The target is a dinitrogenase iron-molybdenum cofactor biosynthesis domain-containing protein from Sulfurovaceae.

Target sequence: MTLIPVEEDQKTISGRFRKANSFAFLDEGQIFVQENPHKTSKSPEFFEYFNTLNIDRIYIKELGYKTFLKLLELGVEVYLVQEADRWNRIKPDSLLLLTMDNAKEYCSLGHHNKEARK

Starting minibinder sequence: GPETEKTILGLREAFEKVLSAVRAGRSTIEVLSQQIDFLGTKLEDPDPEIRALAERLVAELEAELRRQQ

All structures and outcomes here are computed predictions, and none has been confirmed by experiment.

The first mutant carries V31R, in the binder's second helix, and is a poorer predicted binder than the starting design. The valine rests against the target's E77, on a strand. Arginine might seem a natural partner for that glutamate, but the model cannot place the mutant on the target reliably. The position probably suits a compact side chain better than a long, charged one.

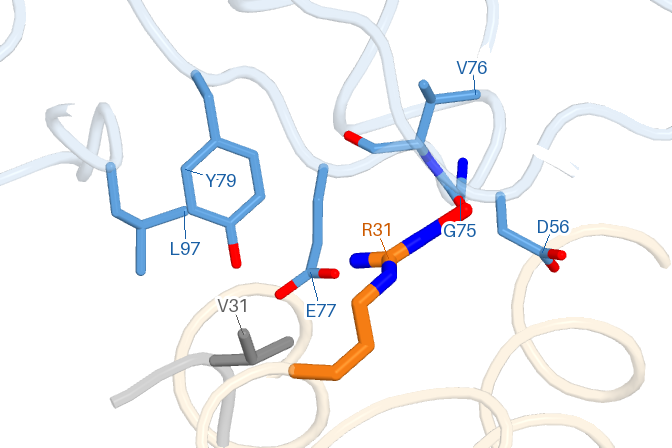
V31R, with the old side chain in gray, the new one in orange and target residues in blue, among them G75, E77 and L97. The close-ups each come from a single predicted structure, whose polar contacts are dashed; some don't hold up in repeat predictions, and the text doesn't count them.

S27H/Q34Y brings a large predicted loss. In the starting design, the binder's loop residue S27 hydrogen-bonds to target E77, while Q34 on the second helix lies against target L72, T99 and M100 and bonds to the M100 backbone. With rings at both positions, no dependable complex emerges, and either substitution could be responsible.

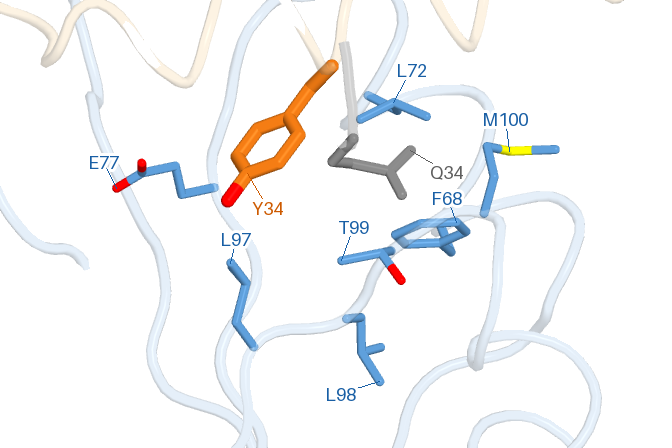
Q34Y among target residues including L72, L98, T99 and M100.

S27Y, made alone, also gives a much poorer predicted binder than the start. It removes the serine that bonds to target E77, and the binder's placement becomes uncertain. Tyrosine has a hydroxyl too, but carries it at the far end of a ring, likely too far out to serve the same purpose.

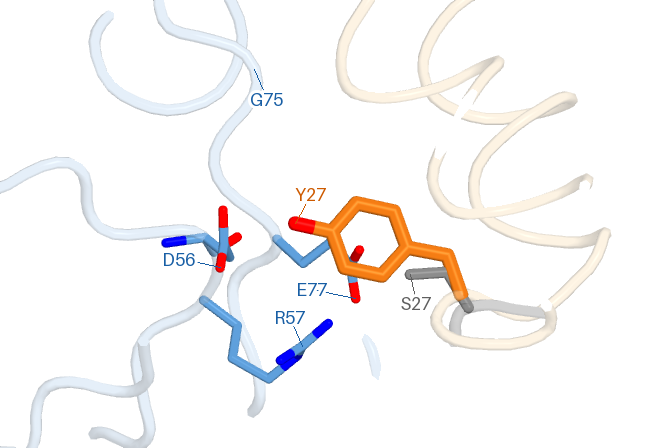
S27Y laid onto the earlier design's pose, with target D56, R57, G75 and E77.

With Q35K, in the second helix, the result is a large predicted loss. The glutamine only grazes target L72, yet the lysine mutant has no convincing bound arrangement. So light a contact does not explain so large an effect.

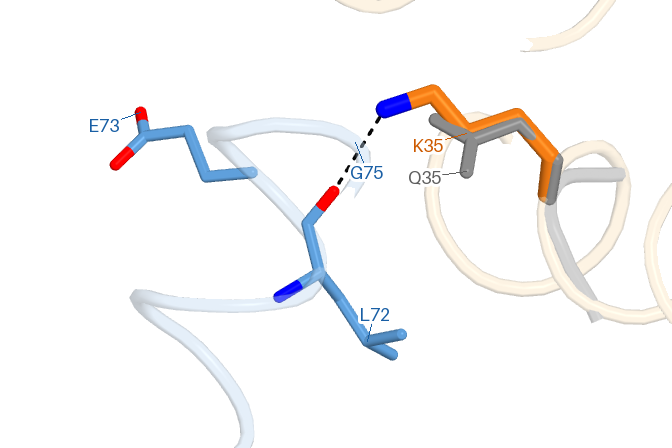
Q35K beside target L72, E73 and G75.

Q34N gives a large predicted gain and becomes the best design so far. Asparagine keeps the amide on a side chain shorter by one carbon. It still meets target L72 and T99 and bonds to the M100 backbone, and it trades packing against M100 for a hydrogen bond to the backbone of target L98. Elsewhere, binder Q35 now bonds to the backbone of target L72, binder F38 reaches target M100, and binder K17 leans on target D56. The shorter amide seems to match the backbone of this target loop and let its neighbors settle in.

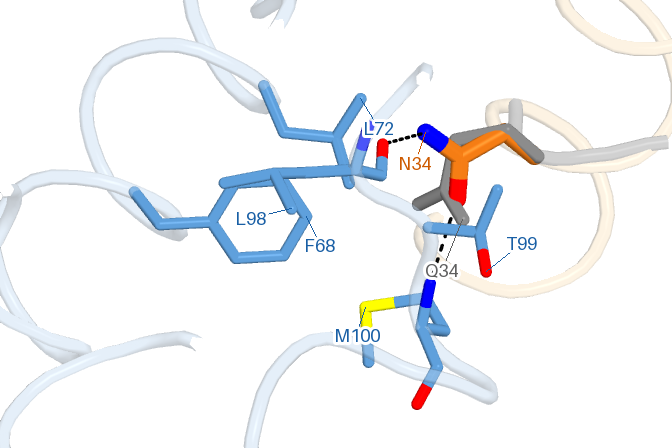
Q34N with target F68, L72, L98, T99 and M100.

Built on the Q34N design, V31A/F38I is a much poorer predicted binder. Both positions lie on the second helix. Alanine still touches target E77, while isoleucine keeps target L72 and E73 and picks up L69 but gives up M100. Binder K42 comes against target E73, but binder Q35 loses its backbone bond and binder K17 leaves target D56. Reduced nonpolar bulk may be the cause, though the two substitutions cannot be judged separately.

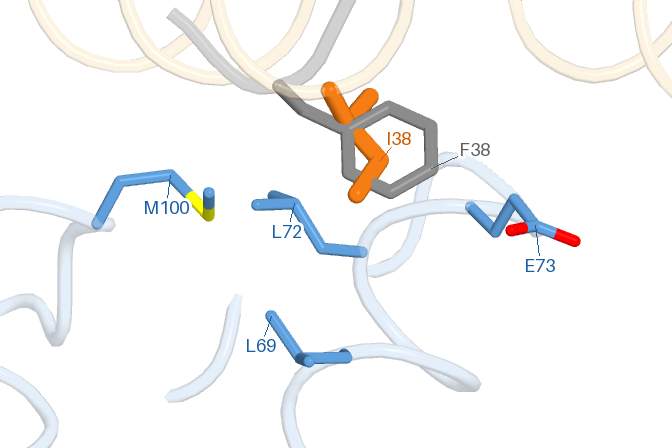
F38I facing target L69, L72, E73 and M100.

D37G, also in the second helix, leaves predicted binding essentially unchanged and is not kept. The aspartate lies against target M100 but close to the like charge of target D101. Glycine hardly reaches M100, and binder F38 loses that contact as well. Relief from repulsion may roughly offset the lost packing.

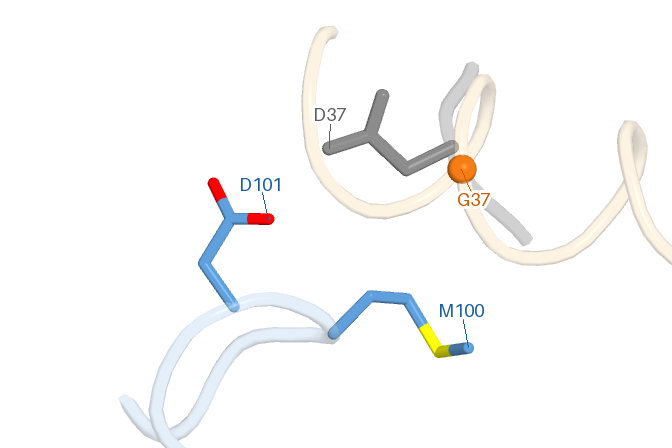
D37G next to target M100 and D101.

V31L leads to a predicted loss. Leucine keeps the contact with target E77 and adds G75, while binder K17 shifts from target D56 to the L74 backbone and binder R26 forms a salt bridge with D56. However, the hydrogen bonds from binder S27 to target E77 and from binder N34 to the target's M100 backbone disappear. As with arginine, a side chain larger than valine appears to disturb the fit.

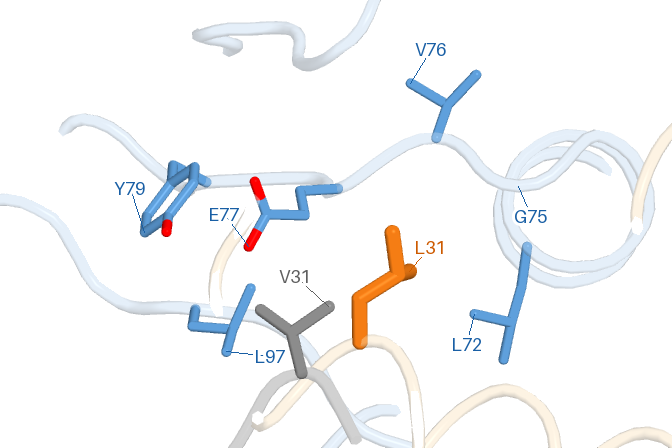
V31L amid target residues including G75, E77, Y79 and L97.

G40K/L53A is a better predicted binder, and both substitutions join Q34N in the best design so far. Position 40 is on the binder's second helix and position 53 on its third. Neither has a lasting contact with the target before or after, so the contacts offer no explanation. Lysine favors a helix more than glycine does and may steady the one that binds, but neither substitution is tested alone.

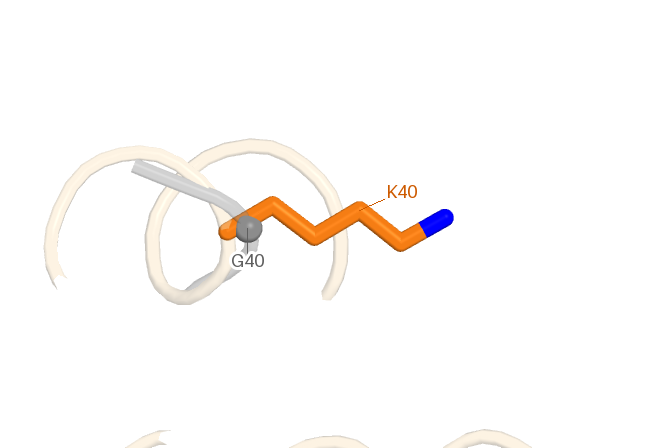
G40K on the binder, with no target residue near enough to be drawn.

Against this new best design, Q35I is a predicted loss. Glutamine hydrogen-bonds to the backbone of target L72, whereas isoleucine only brushes that residue and has no polar side-chain group to offer. Together with the lysine mutant, this suggests that the position prefers a neutral amide.

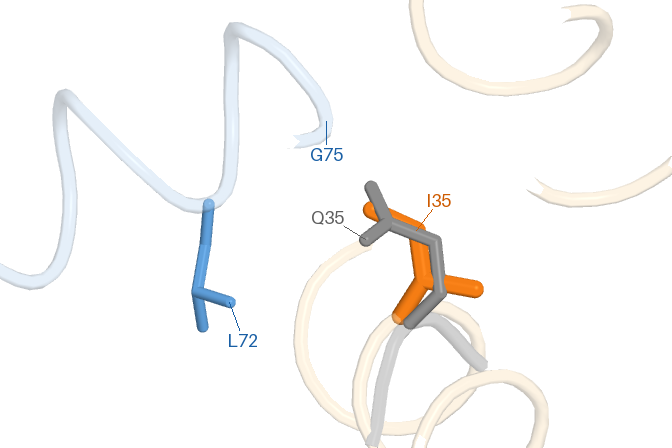
Q35I near target L72 and G75.

E30T makes no appreciable difference to predicted binding, and the glutamate stays. From the second helix, E30 lies against target L97 and T99. Threonine retains only L97, and a salt bridge between binder K42 and target E73 also lapses. Neither lost contact appears to be essential.

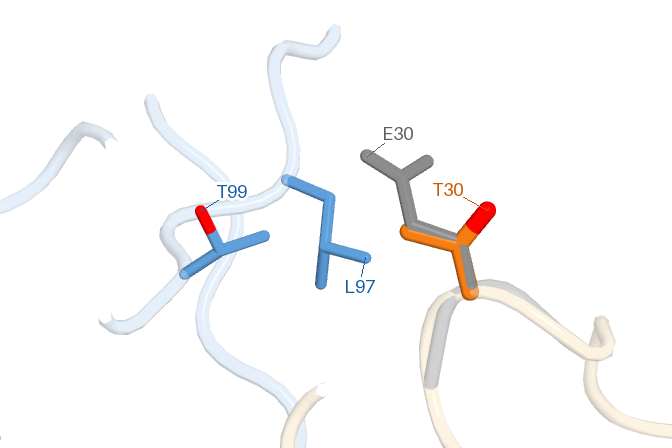
E30T alongside target L97 and T99.

The F38E mutant is a much poorer predicted binder. In the best design so far, the phenylalanine spans L69, L72 and E73 on a target helix and M100 on a target loop. With glutamate, the model finds no trustworthy way to dock the binder. A charge among those nonpolar side chains, next to the acidic E73, is probably costly, as is losing the broad ring.

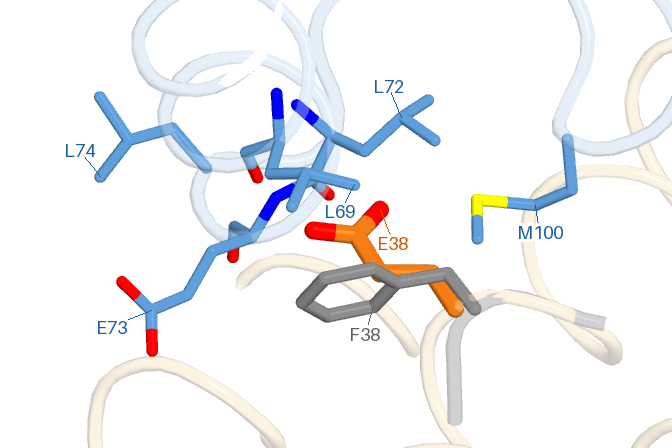
F38E laid onto the earlier design's pose, with target L69, L72, E73 and M100.

R26A, in the loop between the binder's first two helices, produces a predicted loss. Arginine and alanine alike make only glancing contact with target R57, and the one contact lost is between binder F38 and target L69. The local contacts do not account for the result, although a positive charge may help near the target's acidic D56.

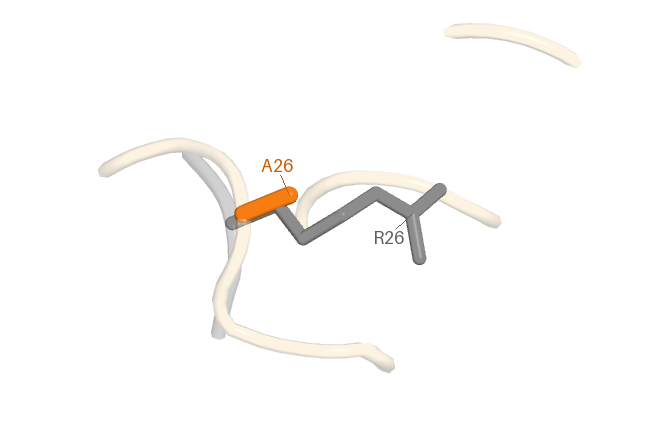
R26A on the binder, with no target residue within drawing range.

A14R/V18A, on the first helix, comes out as a large predicted loss. Binder A14 sits against target L74 and binder V18 against target G75, and the mutant cannot be positioned with any certainty. Arginine may crowd a close approach, or alanine may leave a gap, and the pair does not distinguish these possibilities.

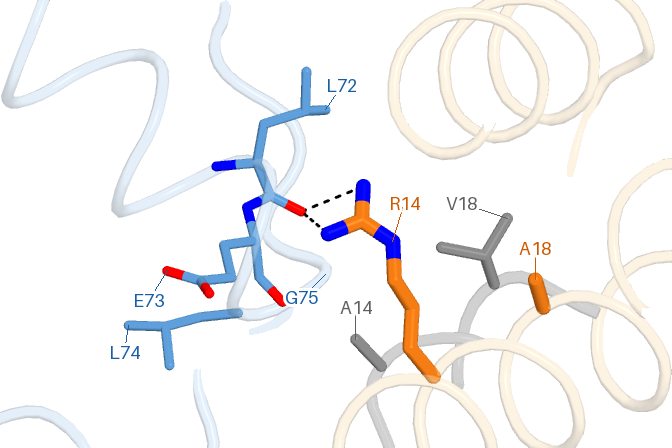
A14R/V18A opposite target L72, E73, L74 and G75.

K17H/S27Y is a far poorer predicted binder than the best design so far. K17, on the binder's first helix, bonds to the backbone of target I55 and forms a salt bridge with target D56, while binder S27 bonds to target E77. No reliable complex is found once both are replaced. S27Y is already very costly alone, so the mutant says little about histidine at position 17.

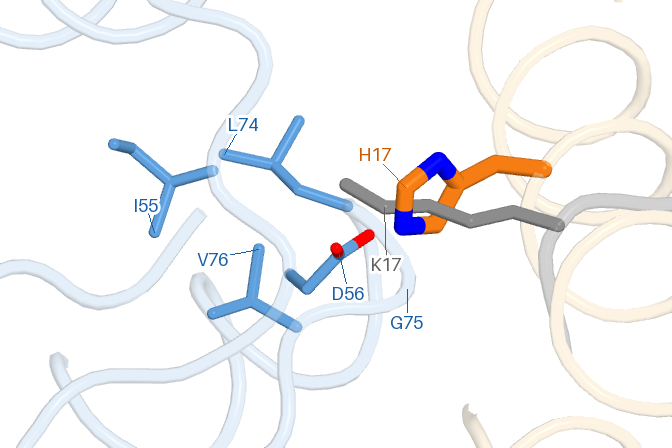
K17H with target I55, D56, L74, G75 and V76.

For N34F, on the second helix, the outcome is a large predicted loss. The asparagine rests against target L72 and T99 and hydrogen-bonds to the backbone of target L98 and M100. With phenylalanine in its place, the model cannot settle on where the binder sits. The ring cannot make those hydrogen bonds and is probably too bulky for a site where even glutamine does less well than asparagine.

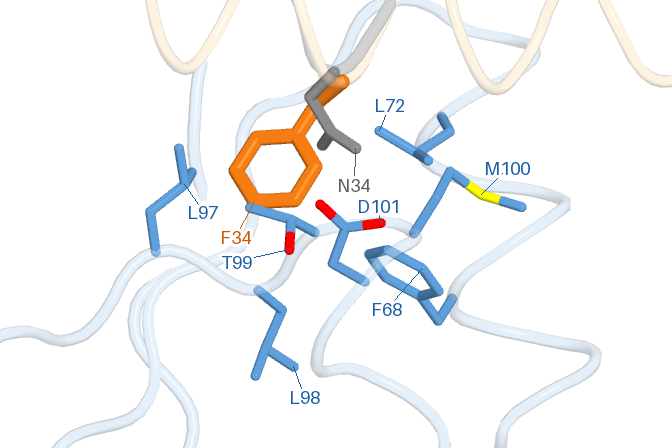
N34F laid onto the earlier design's pose, with target residues including L72, L98, T99 and M100.

G10H yields a predicted gain and is carried into the best design so far. Glycine, on the first helix, scarcely reaches target E73, whereas histidine hydrogen-bonds to it and lies against both E73 and L74. Binder K42 gives up its salt bridge to that glutamate, and binder V18 and N34 ease away from target G75 and L72 respectively. A ring that can both pack and bond on this target helix appears to outweigh those losses.

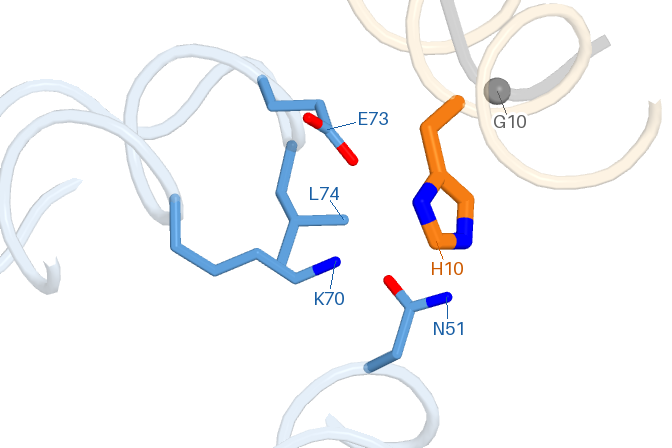
G10H near target N51, K70, E73 and L74.

Added to that design, K17R/S27Q results in a predicted loss. Arginine bonds to the backbone of target L74, abandoning lysine's contacts with target I55, D56 and G75. Glutamine bonds to the backbone of target D56 and G75 and touches E77, but lacks serine's hydrogen bond to it. Binder R26 takes over the salt bridge to D56 and binder V18 returns to G75, while binder H10, V31 and N34 lose their packing with target L74, L97 and T99 respectively. The longer side chains may shift the binder, with the share of each unknown.

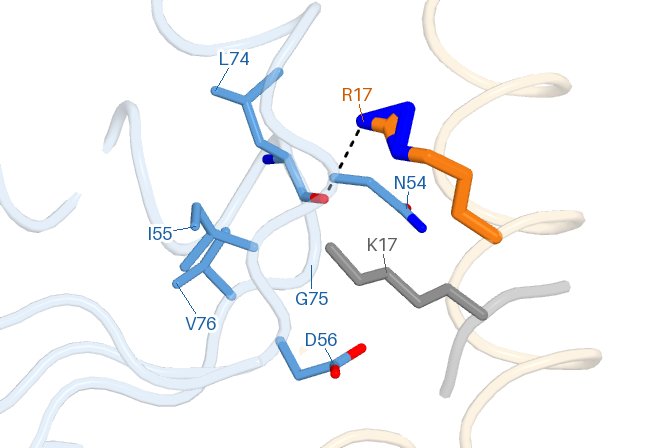
K17R among target residues including I55, D56, L74 and G75.

V18T/F38I makes a poorer predicted binder. Threonine loses valine's faint contact with target G75, and isoleucine keeps target L69, L72 and E73 but again misses M100. Binder K42 regains its salt bridge to target E73 and binder N34 its contact with target L72, but binder H10 loses its bond to E73 and binder K17 its pairing with target D56. Both mutants containing F38I fare worse, which is consistent with a preference for the ring, though neither isolates it.

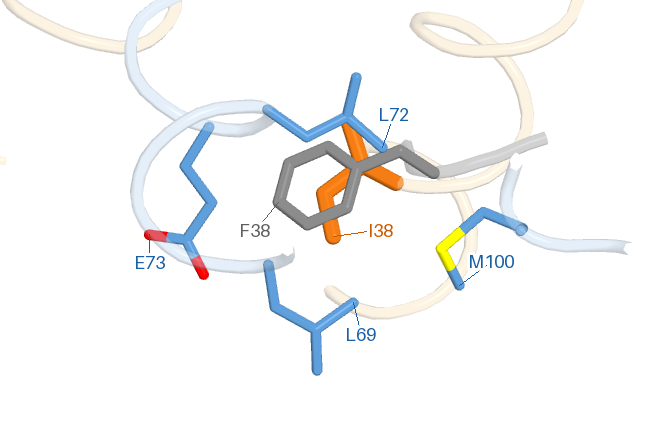
F38I with target L69, L72, E73 and M100.

The best design overall is G10H/Q34N/G40K/L53A, a much better predicted binder than the start, with a confidently modelled interface.

Final sequence: GPETEKTILHLREAFEKVLSAVRAGRSTIEVLSNQIDFLKTKLEDPDPEIRAAAERLVAELEAELRRQQ

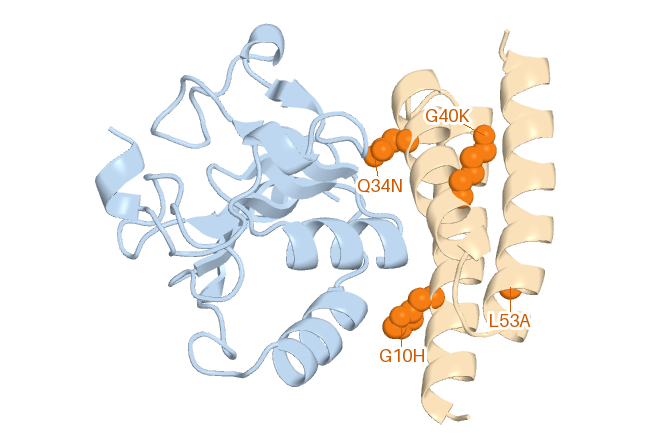
The whole final complex, with the target in pale blue, the binder in pale orange and the side chains that differ from the start as orange spheres.

The predictions favor a binder whose second helix covers the target's L72, E77 and the stretch from L97 to M100. On that helix, position 34 does best as asparagine, a short amide that bonds to the backbone of target L98 and M100. Position 35 prefers glutamine, which bonds to the backbone of target L72. Position 38 favors an aromatic ring that reaches from the target helix to M100, and position 31 a compact valine against target E77 and L97.

Around this core, the favored binder has histidine at 10 for target E73 and L74, and a small serine at 27 for target E77. It also keeps A14 against target L74 and K17 against target I55 and D56, though those positions are only varied in pairs. Binder R26 and the G40K/L53A pair are worth retaining despite little direct contact, while positions 30 and 37 tolerate the substitutions tried.

The predictions argue against rings at binder positions 27 and 34, larger side chains at 31, lysine or isoleucine at 35, and an acid at 38. New contacts are not enough to justify a substitution, particularly when they cost the hydrogen bonds made by binder S27, N34 or Q35.